# Side-chain changes in a minibinder against a Photobacterium YaeQ family protein

A tryptophan on a β-strand is the most distinctive residue of this site on the target, a YaeQ family protein from Photobacterium. The rest of the site is largely small or polar, with alanines, glutamines and a glutamate spread over strands and loops. The binder is a 93-residue miniprotein. All structures and binding effects described here are computed and await experimental testing.

Target sequence: MQQHNNKVYHMATNATIYKVQMNVADMDRHVYLDQQHTIACHPSETLQRFMLRVVAWGLNADPNLQFTKGVSSTEEPDLWTKSLIDDIELWVELGLPDEKRIRKASHKSEKVIIFAYGDNAASIWWQANKSKINALDNVSVIYICDEELKQLESVVERTMQLQLTIEGEQAWLSAANANVTIIPEWWKR

Starting binder sequence: DELERKFLKLVYRVYKSILKEKLENGDKRALGFFINKIERREDGKLVLKLRKFNPKTGKETEKEIVVDPETDTEESIRKKLEEAIEKILEEQQ

In the starting model, the binder's first helix lies across the site. Its Tyr12 rests against target Ala25, Met27 and Thr165, its Arg13 forms a salt bridge with target Glu167, and its Tyr15, Lys16, Leu19 and Lys20 gather around target Trp172. Further along the binder, Gly32 and Ile35 make backbone hydrogen bonds to target Ala175 and Gln163, respectively, and Phe34 covers the surface between them.

Each mutant is made from the reference, meaning the best design so far, and compared with it. All changes are in the binder.

## Gly32Ala and Arg51Thr

Mutant: Gly32Ala with Arg51Thr; predicted classification: strongly affinity-reducing. In the loop after the first helix, Ala32 keeps the backbone hydrogen bond to target Ala175. On the second strand, Thr51 loses the arginine's hydrogen bond to target Gln161, which binder Phe53 now contacts. The loop may need a conformation that glycine adopts more easily than alanine, although neither change is tested alone. The starting design remains the reference.

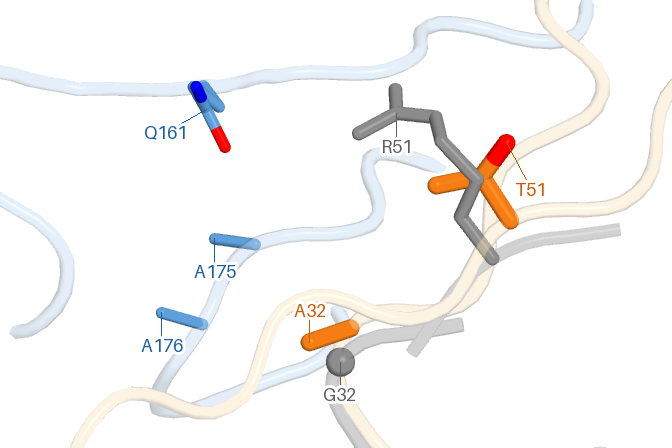
Gly32Ala and Arg51Thr near target Gln161, Ala175 and Ala176, with old side chains in gray, new ones in orange and target residues in blue. The close-ups each come from a single predicted structure, whose polar contacts are dashed; the text follows the consensus of the predictions, so the two can differ.

## Leu8Lys and Lys20Leu

The modeled complex suggests that Leu8Lys with Lys20Leu loosens binding relative to the reference. In the first helix, Leu8 grazes target Met27, whereas Lys8 finds no lasting partner. Leu20 lies against target Trp172 as the lysine does, but binder Tyr15 leaves that ring and hydrogen-bonds to target Gln163. A more hydrophobic neighbor for the tryptophan brings no net benefit in this pairing, which is dropped.

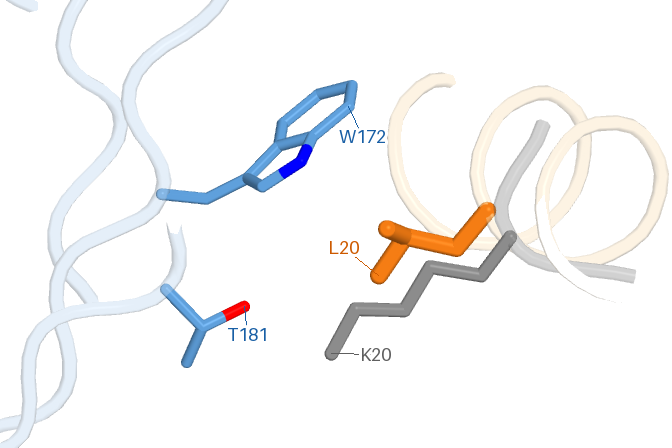
Lys20Leu beside target Trp172 and Thr181.

## Arg13Gln and Lys16Leu

The Arg13Gln, Lys16Leu mutant is predicted to bind about as strongly as the reference. Gln13 replaces the salt bridge to target Glu167 with a hydrogen bond, while binder Lys9, a helical turn away, takes over the charge pairing. Leu16 keeps contact with target Trp172 and adds Thr165. Binder Leu23 also reaches the tryptophan as Tyr15 and Leu19 withdraw. These gains and losses plausibly cancel, and the reference stands.

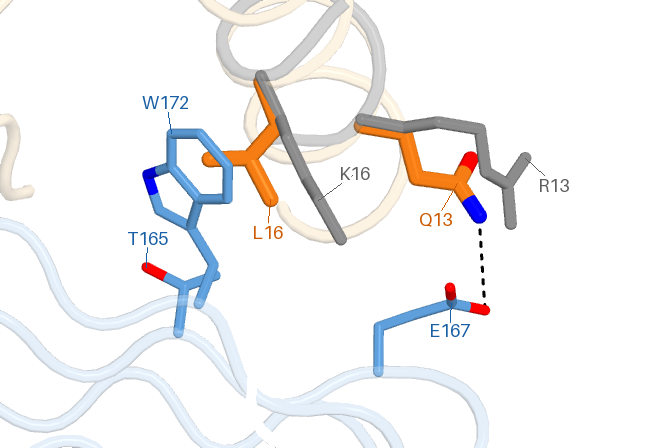
Arg13Gln and Lys16Leu with target Thr165, Glu167 and Trp172.

## Phe34Leu and Arg51Glu

Mutant: Phe34Leu with Arg51Glu; predicted classification: affinity-reducing. From the binder's first strand, Phe34 spans target Gln161, Leu162, Gln163, Ser174 and Ala175. Leu34 reaches only target Asn23 and Gln163, and Glu51 gives up the hydrogen bond to target Gln161. A flat ring may cover this patch better than a smaller, branched side chain, though the effects of the two changes cannot be separated. Neither is kept.

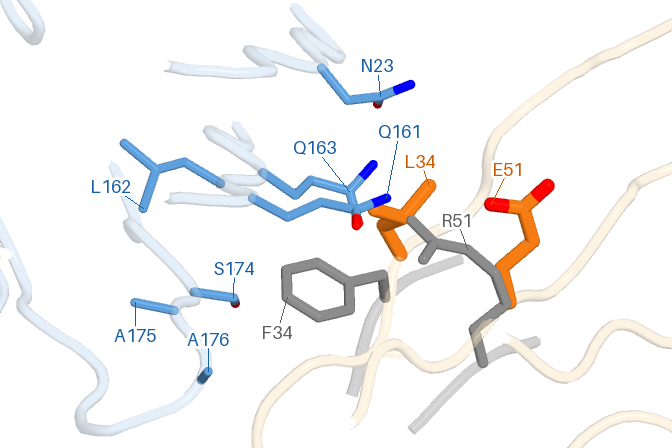
Phe34Leu and Arg51Glu with target Asn23, Gln161 to Gln163 and Ser174 to Ala176.

## Phe34Trp and Glu60Leu

Modeling suggests that Phe34Trp with Glu60Leu greatly loosens binding relative to the reference. Trp34 touches target Asn23, Gln161 and Gln163 but loses Leu162, Ser174 and Ala175, so the larger ring may not fit where phenylalanine sits. On the third strand, Leu60 loses the glutamate's faint contact with target Gln161 and may share responsibility. Both changes are discarded.

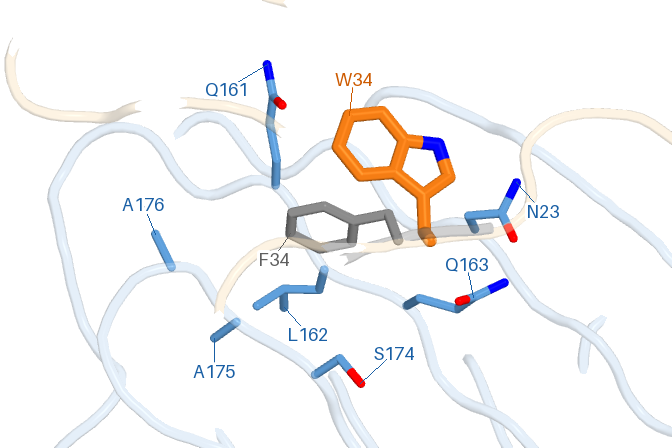
Phe34Trp with target Asn23, Gln161 to Gln163 and Ser174 to Ala176.

## Phe53Glu

The Phe53Glu mutant is expected to bind about as well as the reference. Phe53, on the binder's second strand, only brushes target Ala176, and the glutamate makes no persistent contact. The ring apparently contributes little that can be lost. The reference is unchanged.

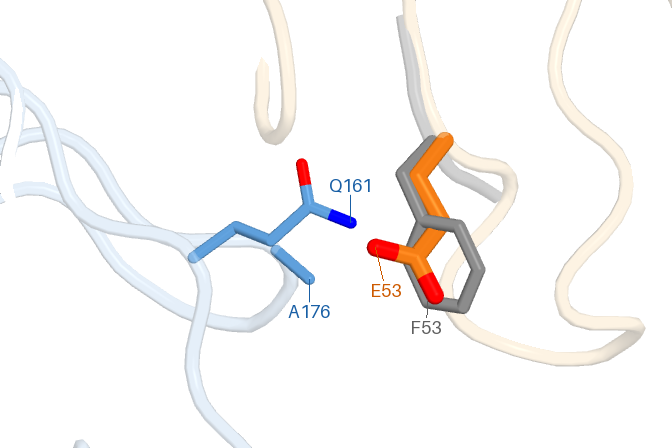
Phe53Glu near target Gln161 and Ala176.

## Lys9His and Arg13Asn

Mutant: Lys9His with Arg13Asn; predicted classification: strongly affinity-reducing. His9 retains the lysine's contacts with target Met27 and Glu167, and both new side chains hydrogen-bond to that glutamate, but the salt bridge is gone. Histidine is mostly uncharged at neutral pH, so it probably cannot stand in as Lys9 does in the mutant carrying Arg13Gln. This suggests that target Glu167 needs a positive partner somewhere on the helix. The pair is not retained.

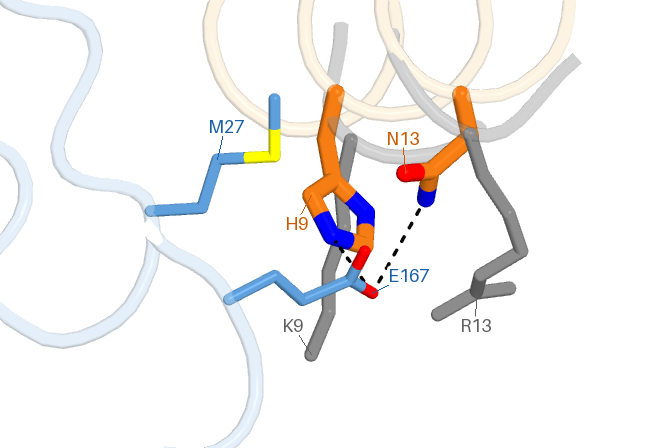
Lys9His and Arg13Asn with target Met27 and Glu167.

## Phe53Ile

The modeled complex suggests that Phe53Ile tightens binding relative to the reference. Where phenylalanine skims target Ala176, isoleucine settles against both Ala176 and Gln161, and binder Glu60 gains a hydrogen bond to that glutamine. A compact aliphatic group seems to fit the alanine methyl and the glutamine's methylenes, and β-branching generally suits a strand. This mutant becomes the reference.

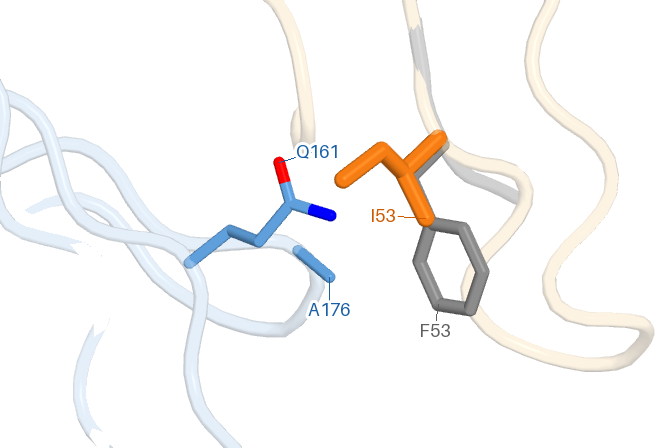
Phe53Ile with target Gln161 and Ala176.

## Glu60Leu

The Glu60Leu mutant is predicted to bind less strongly than the new reference. Leucine cannot make the glutamate's hydrogen bond to target Gln161 and has no stable contact of its own. Binder Arg51 loses its bond to Gln161 as well. The cost may come from these bonds, or from removing a negative charge that helps position the arginine and its strand. Glu60 stays.

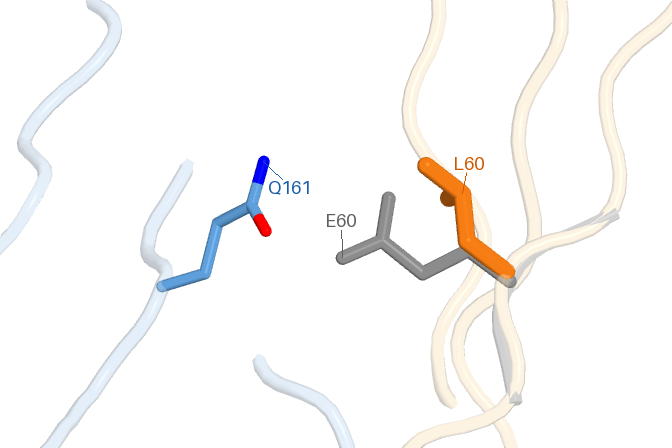
Glu60Leu beside target Gln161.

## Arg13Tyr

Mutant: Arg13Tyr; predicted classification: affinity-reducing. Arg13 lies along target Glu167 and pairs with its charge, whereas Tyr13 does not engage the target consistently. This single change supports the inference that a long, positive side chain suits this part of the site. The arginine is retained.

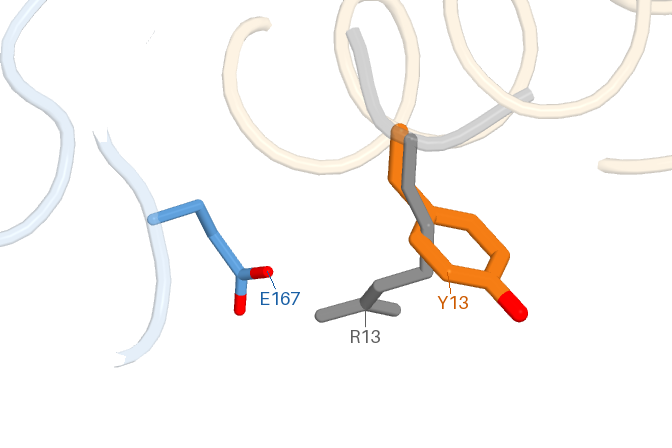
Arg13Tyr beside target Glu167.

## Phe34His and Asn36Asp

In the model, Phe34His with Asn36Asp loosens binding relative to the reference. His34 keeps target Leu162 and Gln163 but loses Gln161 and Ala175. On the same strand, Asp36 turns a marginal contact with target Asn23 into a hydrogen bond. Meanwhile binder Arg51 and Glu60 release target Gln161, and binder Ile53 leaves target Ala176. The smaller, more polar ring may seat this region less well, though the added charge could also contribute. Neither change is carried forward.

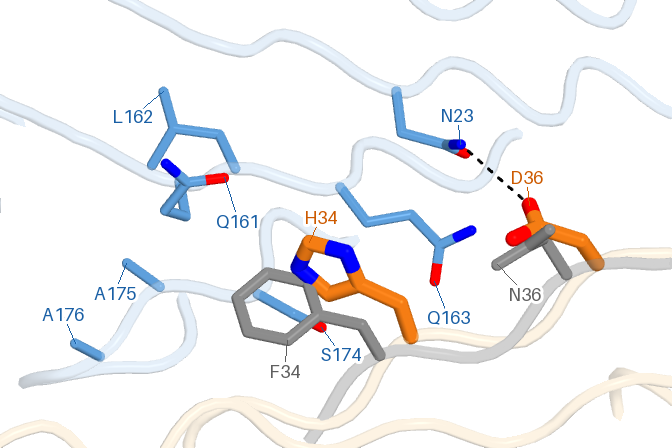
Phe34His and Asn36Asp with target Asn23, Gln161 to Gln163 and Ser174 to Ala176.

## Ile53Leu

The Ile53Leu mutant is computed to bind about as strongly as the reference. Leucine preserves the contacts with target Gln161 and Ala176, and binder Pro55 also meets that alanine. Aliphatic character and size therefore seem to matter more here than the position of the branch. Ile53 remains.

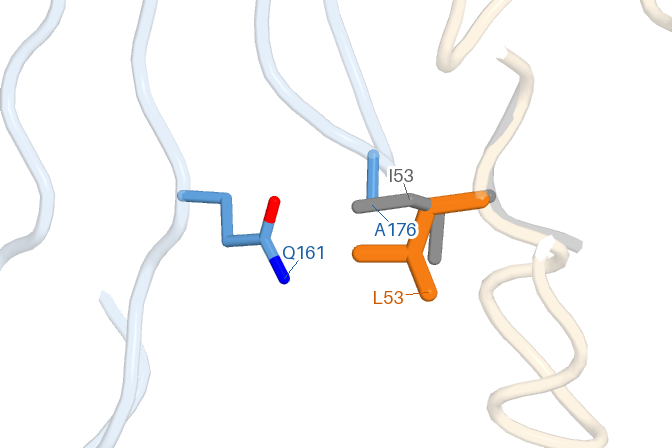
Ile53Leu with target Gln161 and Ala176.

## Tyr12Asp

Mutant: Tyr12Asp; predicted classification: strongly affinity-reducing. The tyrosine's contacts with target Ala25, Met27 and Thr165 disappear, and the binder docks differently, with Asp12 near the similarly charged target Glu110. A short carboxylate is a poor substitute for a ring on this largely nonpolar patch, and the rearrangement suggests that Tyr12 anchors the helix. The change is rejected.

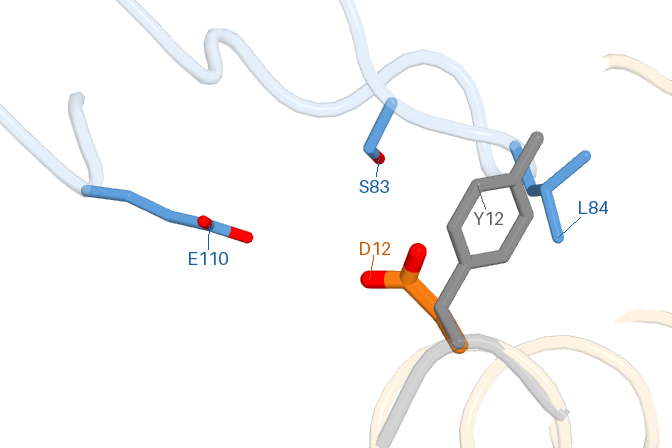
Tyr12Asp near target Ser83, Leu84 and Glu110, with the old binder superimposed on the new pose.

## Ile53Asn

The modeled complex suggests that Ile53Asn loosens binding relative to the reference. Asn53 hydrogen-bonds to target Gln161 but gives up the close fit against that residue and Ala176, and binder Glu60 loses its own bond to the glutamine. A polar contact apparently does not repay the lost nonpolar one, so isoleucine is kept.

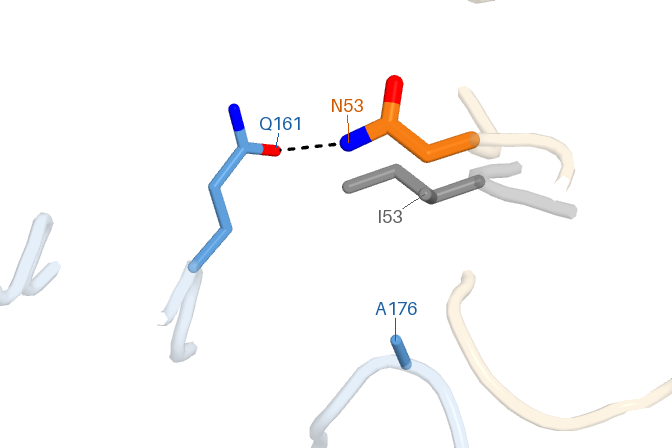
Ile53Asn with target Gln161 and Ala176.

## Leu31Met and Phe33Leu

The Leu31Met, Phe33Leu mutant is predicted to bind far less strongly than the reference. In the binder loop, Leu31 rests on target Ala178 and Asn179, whereas Met31 shifts to Asn177. On the first strand, Leu33 loses the phenylalanine's light touch on target Ser174. Binder Phe34, Ile53 and Glu60 also part from target Leu162, Ala176 and Gln161, respectively. One or both changes may alter how the binder's sheet sits on the target, and neither is kept.

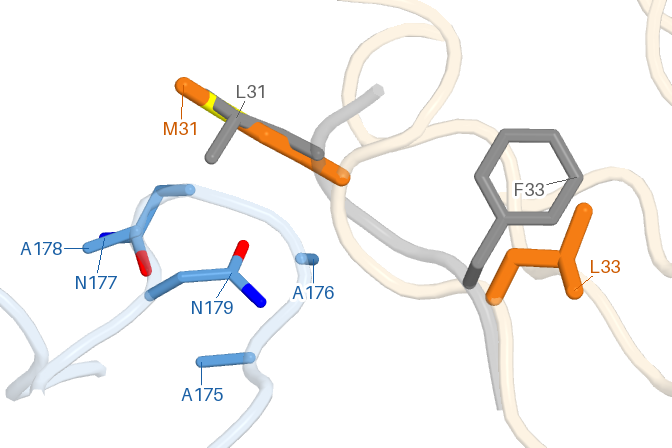
Leu31Met and Phe33Leu along target Ala175 to Asn179.

## Arg51Leu and Asn54His

Mutant: Arg51Leu with Asn54His; predicted classification: affinity-enhancing. Both lie on the second strand, where Leu51 makes no sustained contact with the target and position 54 makes none before or after. Target Gln161 loses its hydrogen bonds from binder Arg51 and Glu60, while binder Tyr12 gains contact with target Tyr32. That gain also appears in mutants that fare poorly, so the contacts do not explain the result. The changes are carried forward together as the new reference.

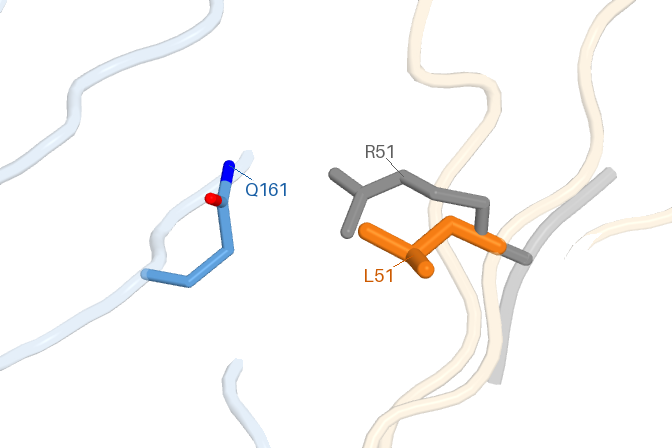
Arg51Leu near target Gln161.

## Arg51Leu, Phe53Ile and Asn54His combined

The best design overall carries Arg51Leu, Phe53Ile and Asn54His. It is predicted to bind far better than the starting design, and its interface is modeled with confidence.

Final binder sequence: DELERKFLKLVYRVYKSILKEKLENGDKRALGFFINKIERREDGKLVLKLLKIHPKTGKETEKEIVVDPETDTEESIRKKLEEAIEKILEEQQ

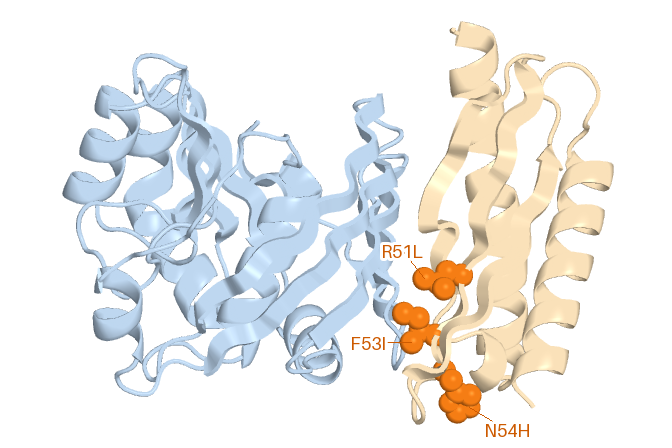
The final complex, with the target in pale blue, the binder in pale orange and the side chains changed by Arg51Leu, Phe53Ile and Asn54His as orange spheres.

## What the predictions favor

On the binder's helix, the predictions favor tyrosine at position 12, over target Ala25, Met27, Tyr32 and Thr165, and a positive side chain such as Arg13 facing target Glu167. Binder Lys16, Leu19 and Lys20 cover target Trp172, and replacing either lysine with leucine brings no gain in the pairs examined.

In the loop and sheet, they favor keeping binder Leu31, Gly32, Phe33 and Phe34, although this evidence comes entirely from paired changes. Every mutant that replaces Phe34, whether with leucine, histidine or tryptophan, is predicted to bind more weakly. Binder position 53 is best served by isoleucine or leucine against target Gln161 and Ala176. Glutamate is preferred to leucine at binder position 60, and Leu51 with His54 is favored as a pair, even though the final design lacks the hydrogen bonds to target Gln161.

The models argue against an aspartate at binder position 12, against leaving target Glu167 without a positive partner, and against trading the aliphatic fit at binder position 53 for a hydrogen bond.